Engineer: The target is phosphinothricin N-acetyltransferase: MIRDVRIEDSDAIAAIYNHYVVNSTVTFEVEAITGTEIAKRIQANLDSDLPWLIAEAEGNVIGYCYATPWKARKAYQHSVEISVYLDADSHTKGIGTQLYAALFTQLKTQNVHAVMAGIALPNEASIALHEKHNMQKVAHFKQVGKKFGQWIDVAYWQVIL

The starting binder is: QPPVTLEETVEALLGYEEALERFREARREYRRSKGTPGEAERKRAYRRARKAFRAANVAFLAVFMRLVGENEAYRPVYLELRRGFERAMQ

Predicted complex (target, then binder):
């Protein structure tokens, strides 16, 4: 089931996210994040009137996605960046596709024009998911992040709604 | 942020080791139960133990990630611990 986020989801979201923080390069967070800090991020997202969606199975949060403003200046107000994270312990298939399908449906109703996603490379699964939703690679930034002592590229995918 | 203490490092290590042992036992019991009436229950127990082990690993590695932030000399230890977790999950 896909639903809107609740503040009470903050600890479950932190648990999903922190797996990637300490075990991967898919996020550039370099310290584990508290549920309290996630709650602040959720509230800021709600204050921006942009979607934060939860995938839930058997009463458990198994994934999430959200959109944030692309940049602060007013001319960017119709541009957003999206992110998705899936519970590493879930064996339910197709959750990323379901989350993004719901996300794009909602973004189309909210006067959003440009949608961007930054992907730390390599990440074939994320690339496939984003391209499945008609996004195309538009930029490649070499060595813009450093984690675990290695330099990491970030590339951007985009779609115009 | 306060410095990492010996006490919190030891607590995280012991929590990790306990969760790993429970995970390995639950995995063995689940694998042993395949094709029997108890399979579904053992699968649920395995999934709970795996989730607990992942949580313990996050807590454990988070301590070492802070140690690396305090002193880069800890980075090789951190990377080896991360590889150890990957192996245990196989």
């Amino acid at each position: 089931m896909i639903r809107d986020v609740r503040i009470e989801d903050s600890d479950a979201i932190a648990a999903i996210y922190n797996h990637y923080v300490v075990n991967s390069t898919v996020t550039f967070e370099v310290e584990a994040i508290t549920g309290t800090e996630i709650a602040k991020r959720i509230q800021a997202n709600l204050d921006s009137d942009l979607p934060w969606l939860i995938a839930e199975a058997e009463g458990n949060v198994i994934g999430y996605c959200y959109a944030t403003p692309w940049k602060a200046r007013k001319a960017y107000q119709h541009s957003v960046e999206i992110s998705v994270y899936l519970d590493a312990d879930s064996h339910t298939k197709g959750i990323g596709t379901q989350l993004y399908a719901a996300l794009f449906t909602q973004l189309k109703t909210q006067n959003v024009h440009a949608v961007m996603a930054g992907i730390a490379l390599p990440n074939e699964a994320s690339i496939a998911l984003h391209e499945k939703h008609n996004m195309q690679k538009v930029a490649h930034f070499k060595q813009v992040g450093k984690k675990f002592g290695q330099w990491i590229d970030v590339a951007y995918w985009q779609v115009i709604l | 942020q306060p410095p990492v203490t010996l006490e919190e490092t030891v607590e995280a290590l012991l929590g990790y080791e306990e969760a790993l042992e429970r995970f390995r036992e639950a995995r063995r019991e689940y694998r042993r139960s395949k094709g029997t009436p108890g399979e579904a229950e053992r699968k649920r127990a395995y999934r709970r133990a795996r989730k607990a082990f992942r949580a313990a690993n996050v807590a454990f590695l988070a301590v070492f990630m802070r140690l690396v932030g305090e002193n880069e000399a800890y980075r090789p230890v951190y990377l080896e611990l991360r590889r150890g977790f990957e192996r245990a999950m196989q």

Analyst: All structures and outcomes here are computed predictions, not experimental measurements.

Engineer: What happens with M to Y at position 65 and Y to W at position 78 of the binder?

Analyst: The pair is predicted to be deleterious. It enlarges side chains on helices 2 and 3, but neither design has a reliable placement on the target, so contacts cannot explain the result.

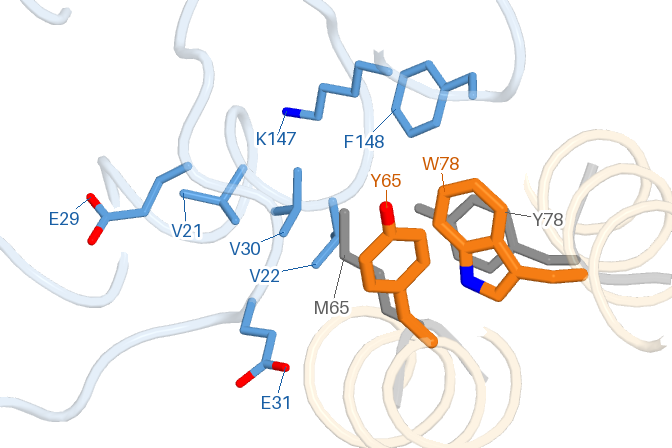
M to Y at position 65 and Y to W at position 78, with old side chains gray, new ones orange and target residues, including V22, V30 and F148, blue. Here and below, any dashes link polar atoms that lie close in one sampled model; the discussion ignores those that don't recur across predictions.

Engineer: And L to M at position 79, on helix 3?

Analyst: That is predicted to be neutral, so L79 stays. The starting pose is uncertain, whereas M79 rests against target F148, though without an overall gain.

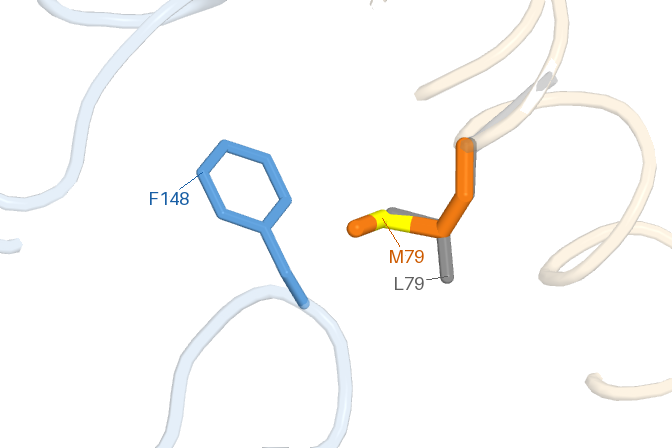
L to M at position 79, beside target F148.

Engineer: What about L to R at position 61, on helix 2?

Analyst: The modelled interface deteriorates. A charge replaces a hydrophobic side chain, but with no dependable pose before or after, the cause is unclear.

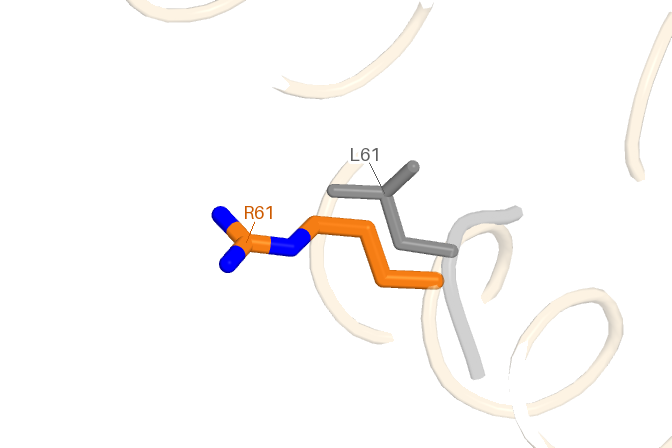
L to R at position 61, with the old binder overlaid on the new pose and no target residue near enough to draw.

Engineer: How does R to Q at position 82 fare?

Analyst: It is predicted to be beneficial, and this candidate becomes the baseline. The previously uncertain binder now has a defined pose, with Q82 on helix 3 hydrogen bonding to the backbone of target V22. A neutral amide of this length probably suits that backbone.

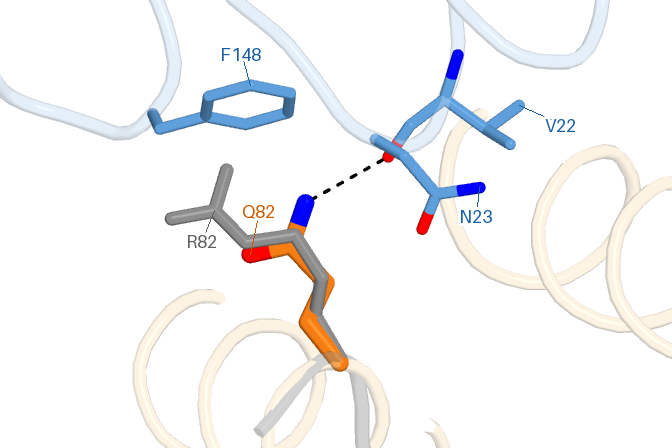
R to Q at position 82, with target V22, N23 and F148.

Engineer: And the same change, R to Q, at position 66?

Analyst: The modelled interface deteriorates sharply. R66 on helix 2 only grazes target E31, yet with glutamine the pose becomes unreliable. Its positive charge may matter near that acidic residue.

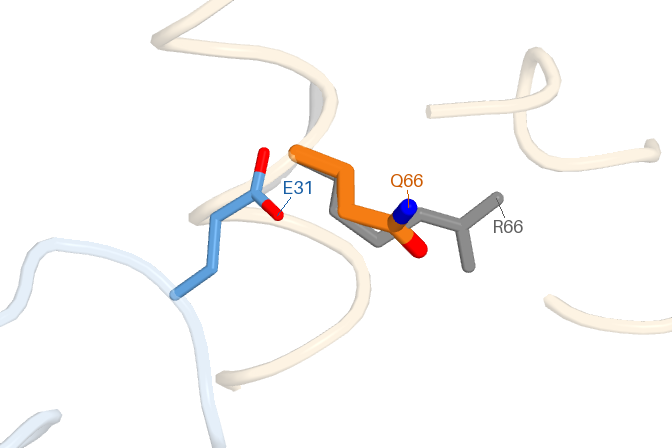
R to Q at position 66, overlaid on the earlier pose beside target E31.

Engineer: What does R to Y at position 47 do?

Analyst: The predicted effect is neutral, and the baseline stands. R47 on helix 2 brushes target D89 and H91, while tyrosine lies against H91. Binder R50 gains a hydrogen bond to the target's D89 backbone and binder R54 meets target H19, but these additions bring no net advantage.

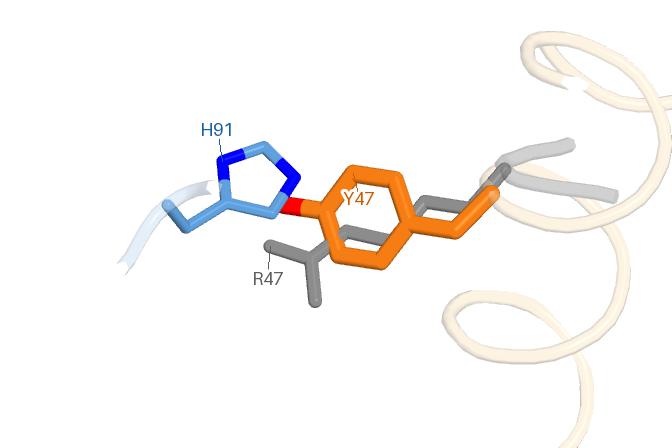
R to Y at position 47, beside target H91.

Engineer: What about T to I at position 9?

Analyst: The modelled interface is essentially unchanged, so T9 stays. Neither side chain at this helix 1 position makes lasting contact with the target.

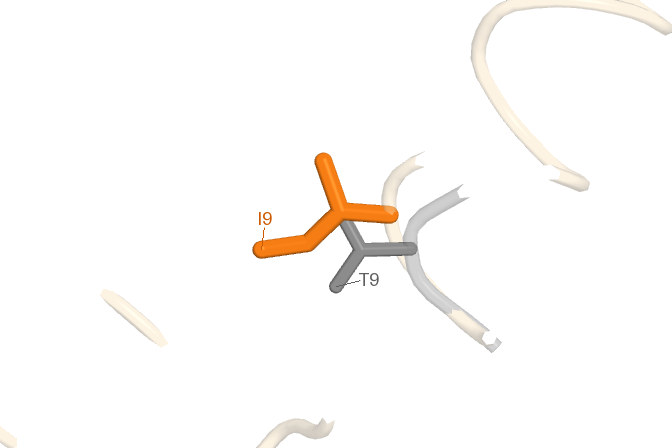
T to I at position 9, with no target residue close enough to show.

Engineer: And R to K at position 75, on helix 3?

Analyst: This is predicted to be deleterious. Both residues are positively charged and lie against target F148 and G149, so the contacts do not explain the difference.

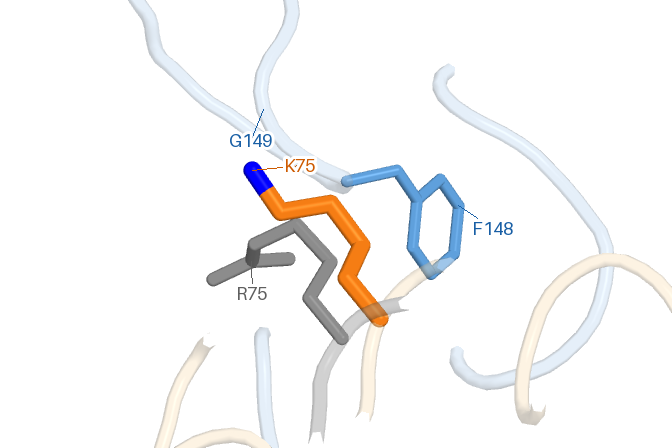
R to K at position 75, with target F148 and G149.

Engineer: How about Q to N at position 82?

Analyst: It is predicted to be strongly deleterious. Q82 hydrogen bonds to the backbone of target V22, whereas the N82 candidate cannot be placed reliably. Asparagine carries the same amide on a chain one carbon shorter, which suggests that reach matters.

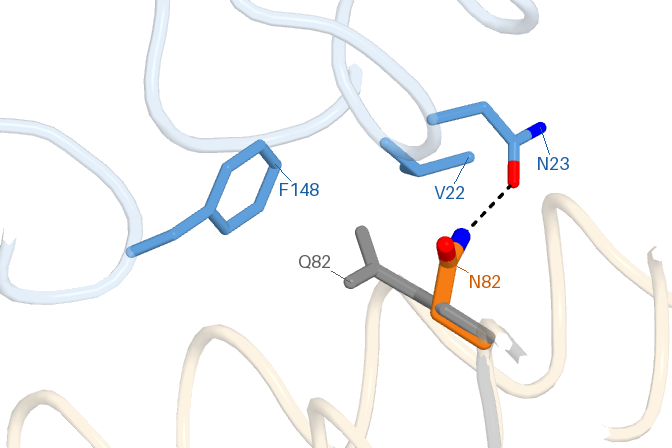
Q to N at position 82, with target V22, N23 and F148.

Engineer: What comes of R to M at position 75?

Analyst: The modelled interface improves, and M75 joins the baseline. It keeps arginine's contact with target F148 but leaves G149. An uncharged, hydrophobic side chain may suit that aromatic ring better than arginine or lysine. Elsewhere, binder N57 gains a hydrogen bond to target N23, while binder M65 loses its packing against target V22 and V30.

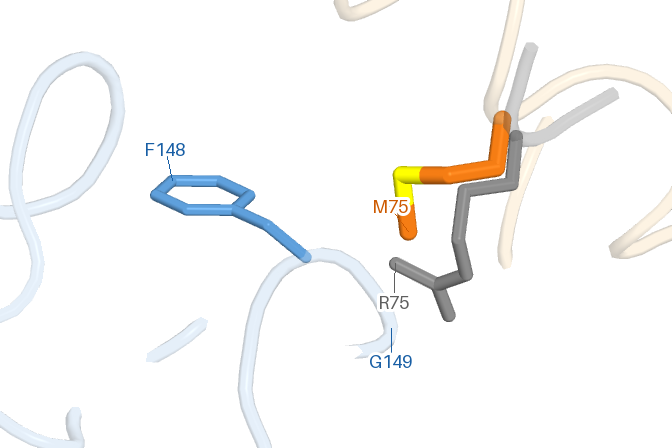
R to M at position 75, with target F148 and G149.

Engineer: And R to F at position 50, on helix 2?

Analyst: The modelled interface deteriorates greatly. R50 sits against target D89 and forms a salt bridge with it. Phenylalanine cannot pair with that charge, which plausibly explains why the pose becomes uncertain.

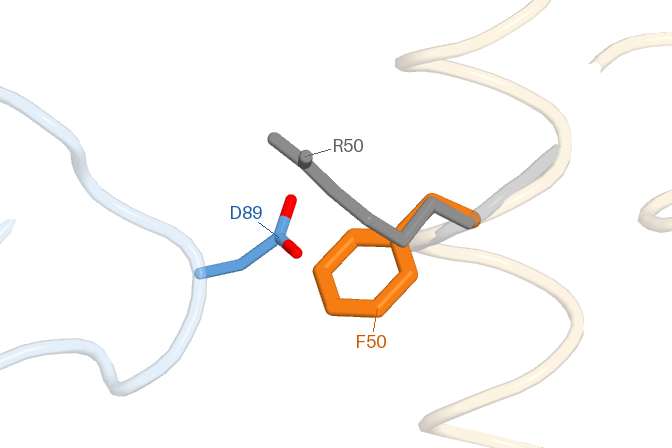
R to F at position 50, overlaid on the earlier pose beside target D89.

Engineer: What about N to L at position 57, on the same helix?

Analyst: A strongly deleterious effect is predicted. N57 hydrogen bonds to target N23, and with leucine no trustworthy pose emerges. Leucine is similar in size but lacks the amide, so the polar pairing seems important.

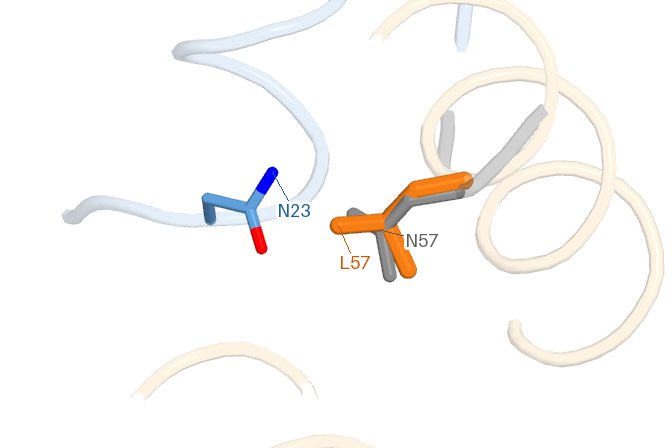
N to L at position 57, overlaid on the earlier pose beside target N23.

Engineer: How do M to I at position 75 and E to Q at position 86 fare together?

Analyst: They are predicted to be beneficial, and both enter the baseline. I75 keeps methionine's hydrophobic contact with target F148, and binder M65 now nestles against target V21, V22 and V30. Position 86 on helix 3 loses a negative charge but has no persistent target contact either way. Neither change can take the credit alone.

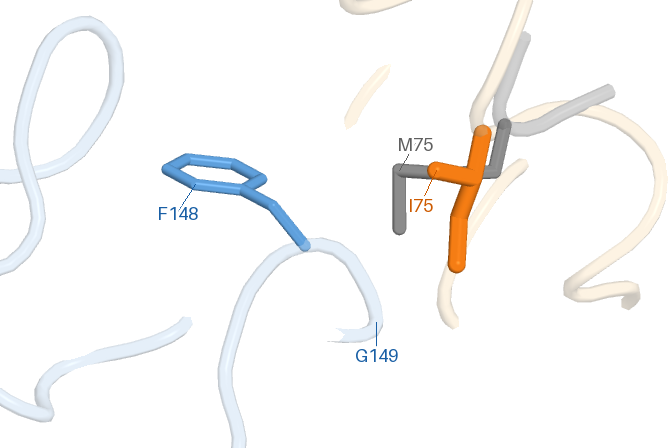
M to I at position 75, with target F148 and G149.

Engineer: And E to R at position 80?

Analyst: The charge reversal is predicted to be neutral and is not kept. This helix 3 position has no stable contact with the target before or after.

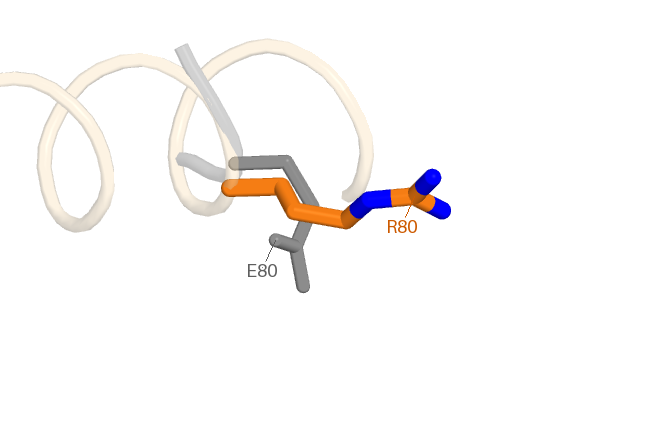
E to R at position 80, with no target residue near enough to draw.

Engineer: What about K to L at position 43 with G to K at position 69, both on helix 2?

Analyst: The modelled interface improves, making this candidate the baseline. Unlike glycine, K69 reaches target E31, lying against it in a salt bridge, while neither residue at position 43 steadily engages the target. Binder R54 gains a hydrogen bond to the backbone of target A88, and binder M65 loses contact with target V21 and V22. The salt bridge is a plausible contributor, but the two changes are not separated.

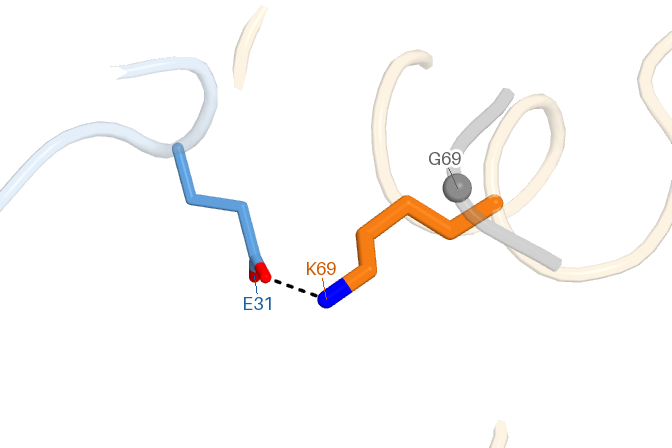
G to K at position 69, beside target E31.

Engineer: And A to I at position 62 with K to G at position 69?

Analyst: That combination is predicted to be deleterious. A62 on helix 2 only skims target V22 and A32, while isoleucine packs against A32. Glycine gives up the salt bridge to target E31. Binder R54 loses its bond to the target's A88 backbone, and binder M65 regains target V21 and V22. This fits a useful role for K69, though the bulkier I62 could also be responsible.

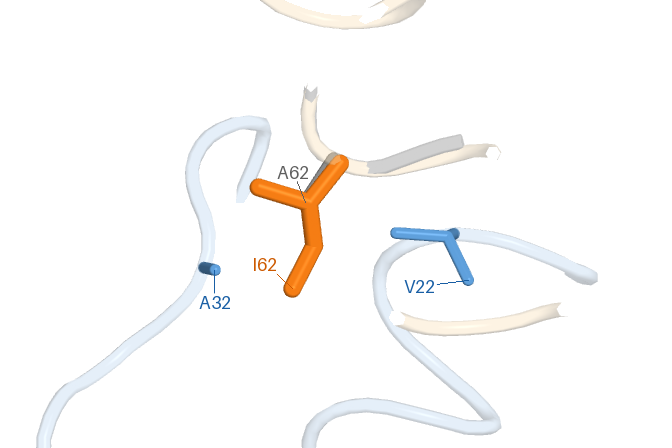
A to I at position 62, with target V22 and A32.

Engineer: Which candidate is best overall?

Analyst: The one carrying L43, K69, I75, Q82 and Q86, whose interface is confidently modelled and predicted to be far better than the start: QPPVTLEETVEALLGYEEALERFREARREYRRSKGTPGEAERLRAYRRARKAFRAANVAFLAVFMRLVKENEAYIPVYLELQRGFQRAMQ

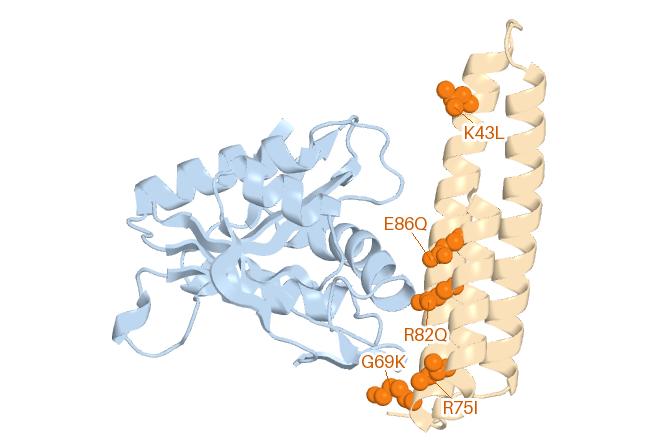
The whole final complex, with the target pale blue, the binder pale orange and side chains that differ from the start as orange spheres.

Engineer: What does this target want from a binder?

Analyst: The predictions favor hydrophobic packing supported by specific polar contacts from helices 2 and 3. Binder V58 and L61 cover target V22, and binder F85 rests against target N23. Binder M65, I75, Y78 and L79 gather around target F148, with a nonpolar side chain preferred at position 75.

They also favor positive charges facing the target's acidic residues: binder R50 and R54 at target D89, and binder K69 at target E31. Hydrogen bonds link binder N57 to target N23, binder Y78 and Q82 to the target's V22 backbone, and binder R54 to its A88 backbone.

The changes most worth avoiding are those with the largest predicted losses: shortening Q82 to asparagine, replacing R50 or N57 with a hydrophobic residue, and exchanging R66 for glutamine. Arginine at position 61 and lysine at position 75 are also disfavored, while single changes away from the interface, at positions 9 and 80, make little predicted difference.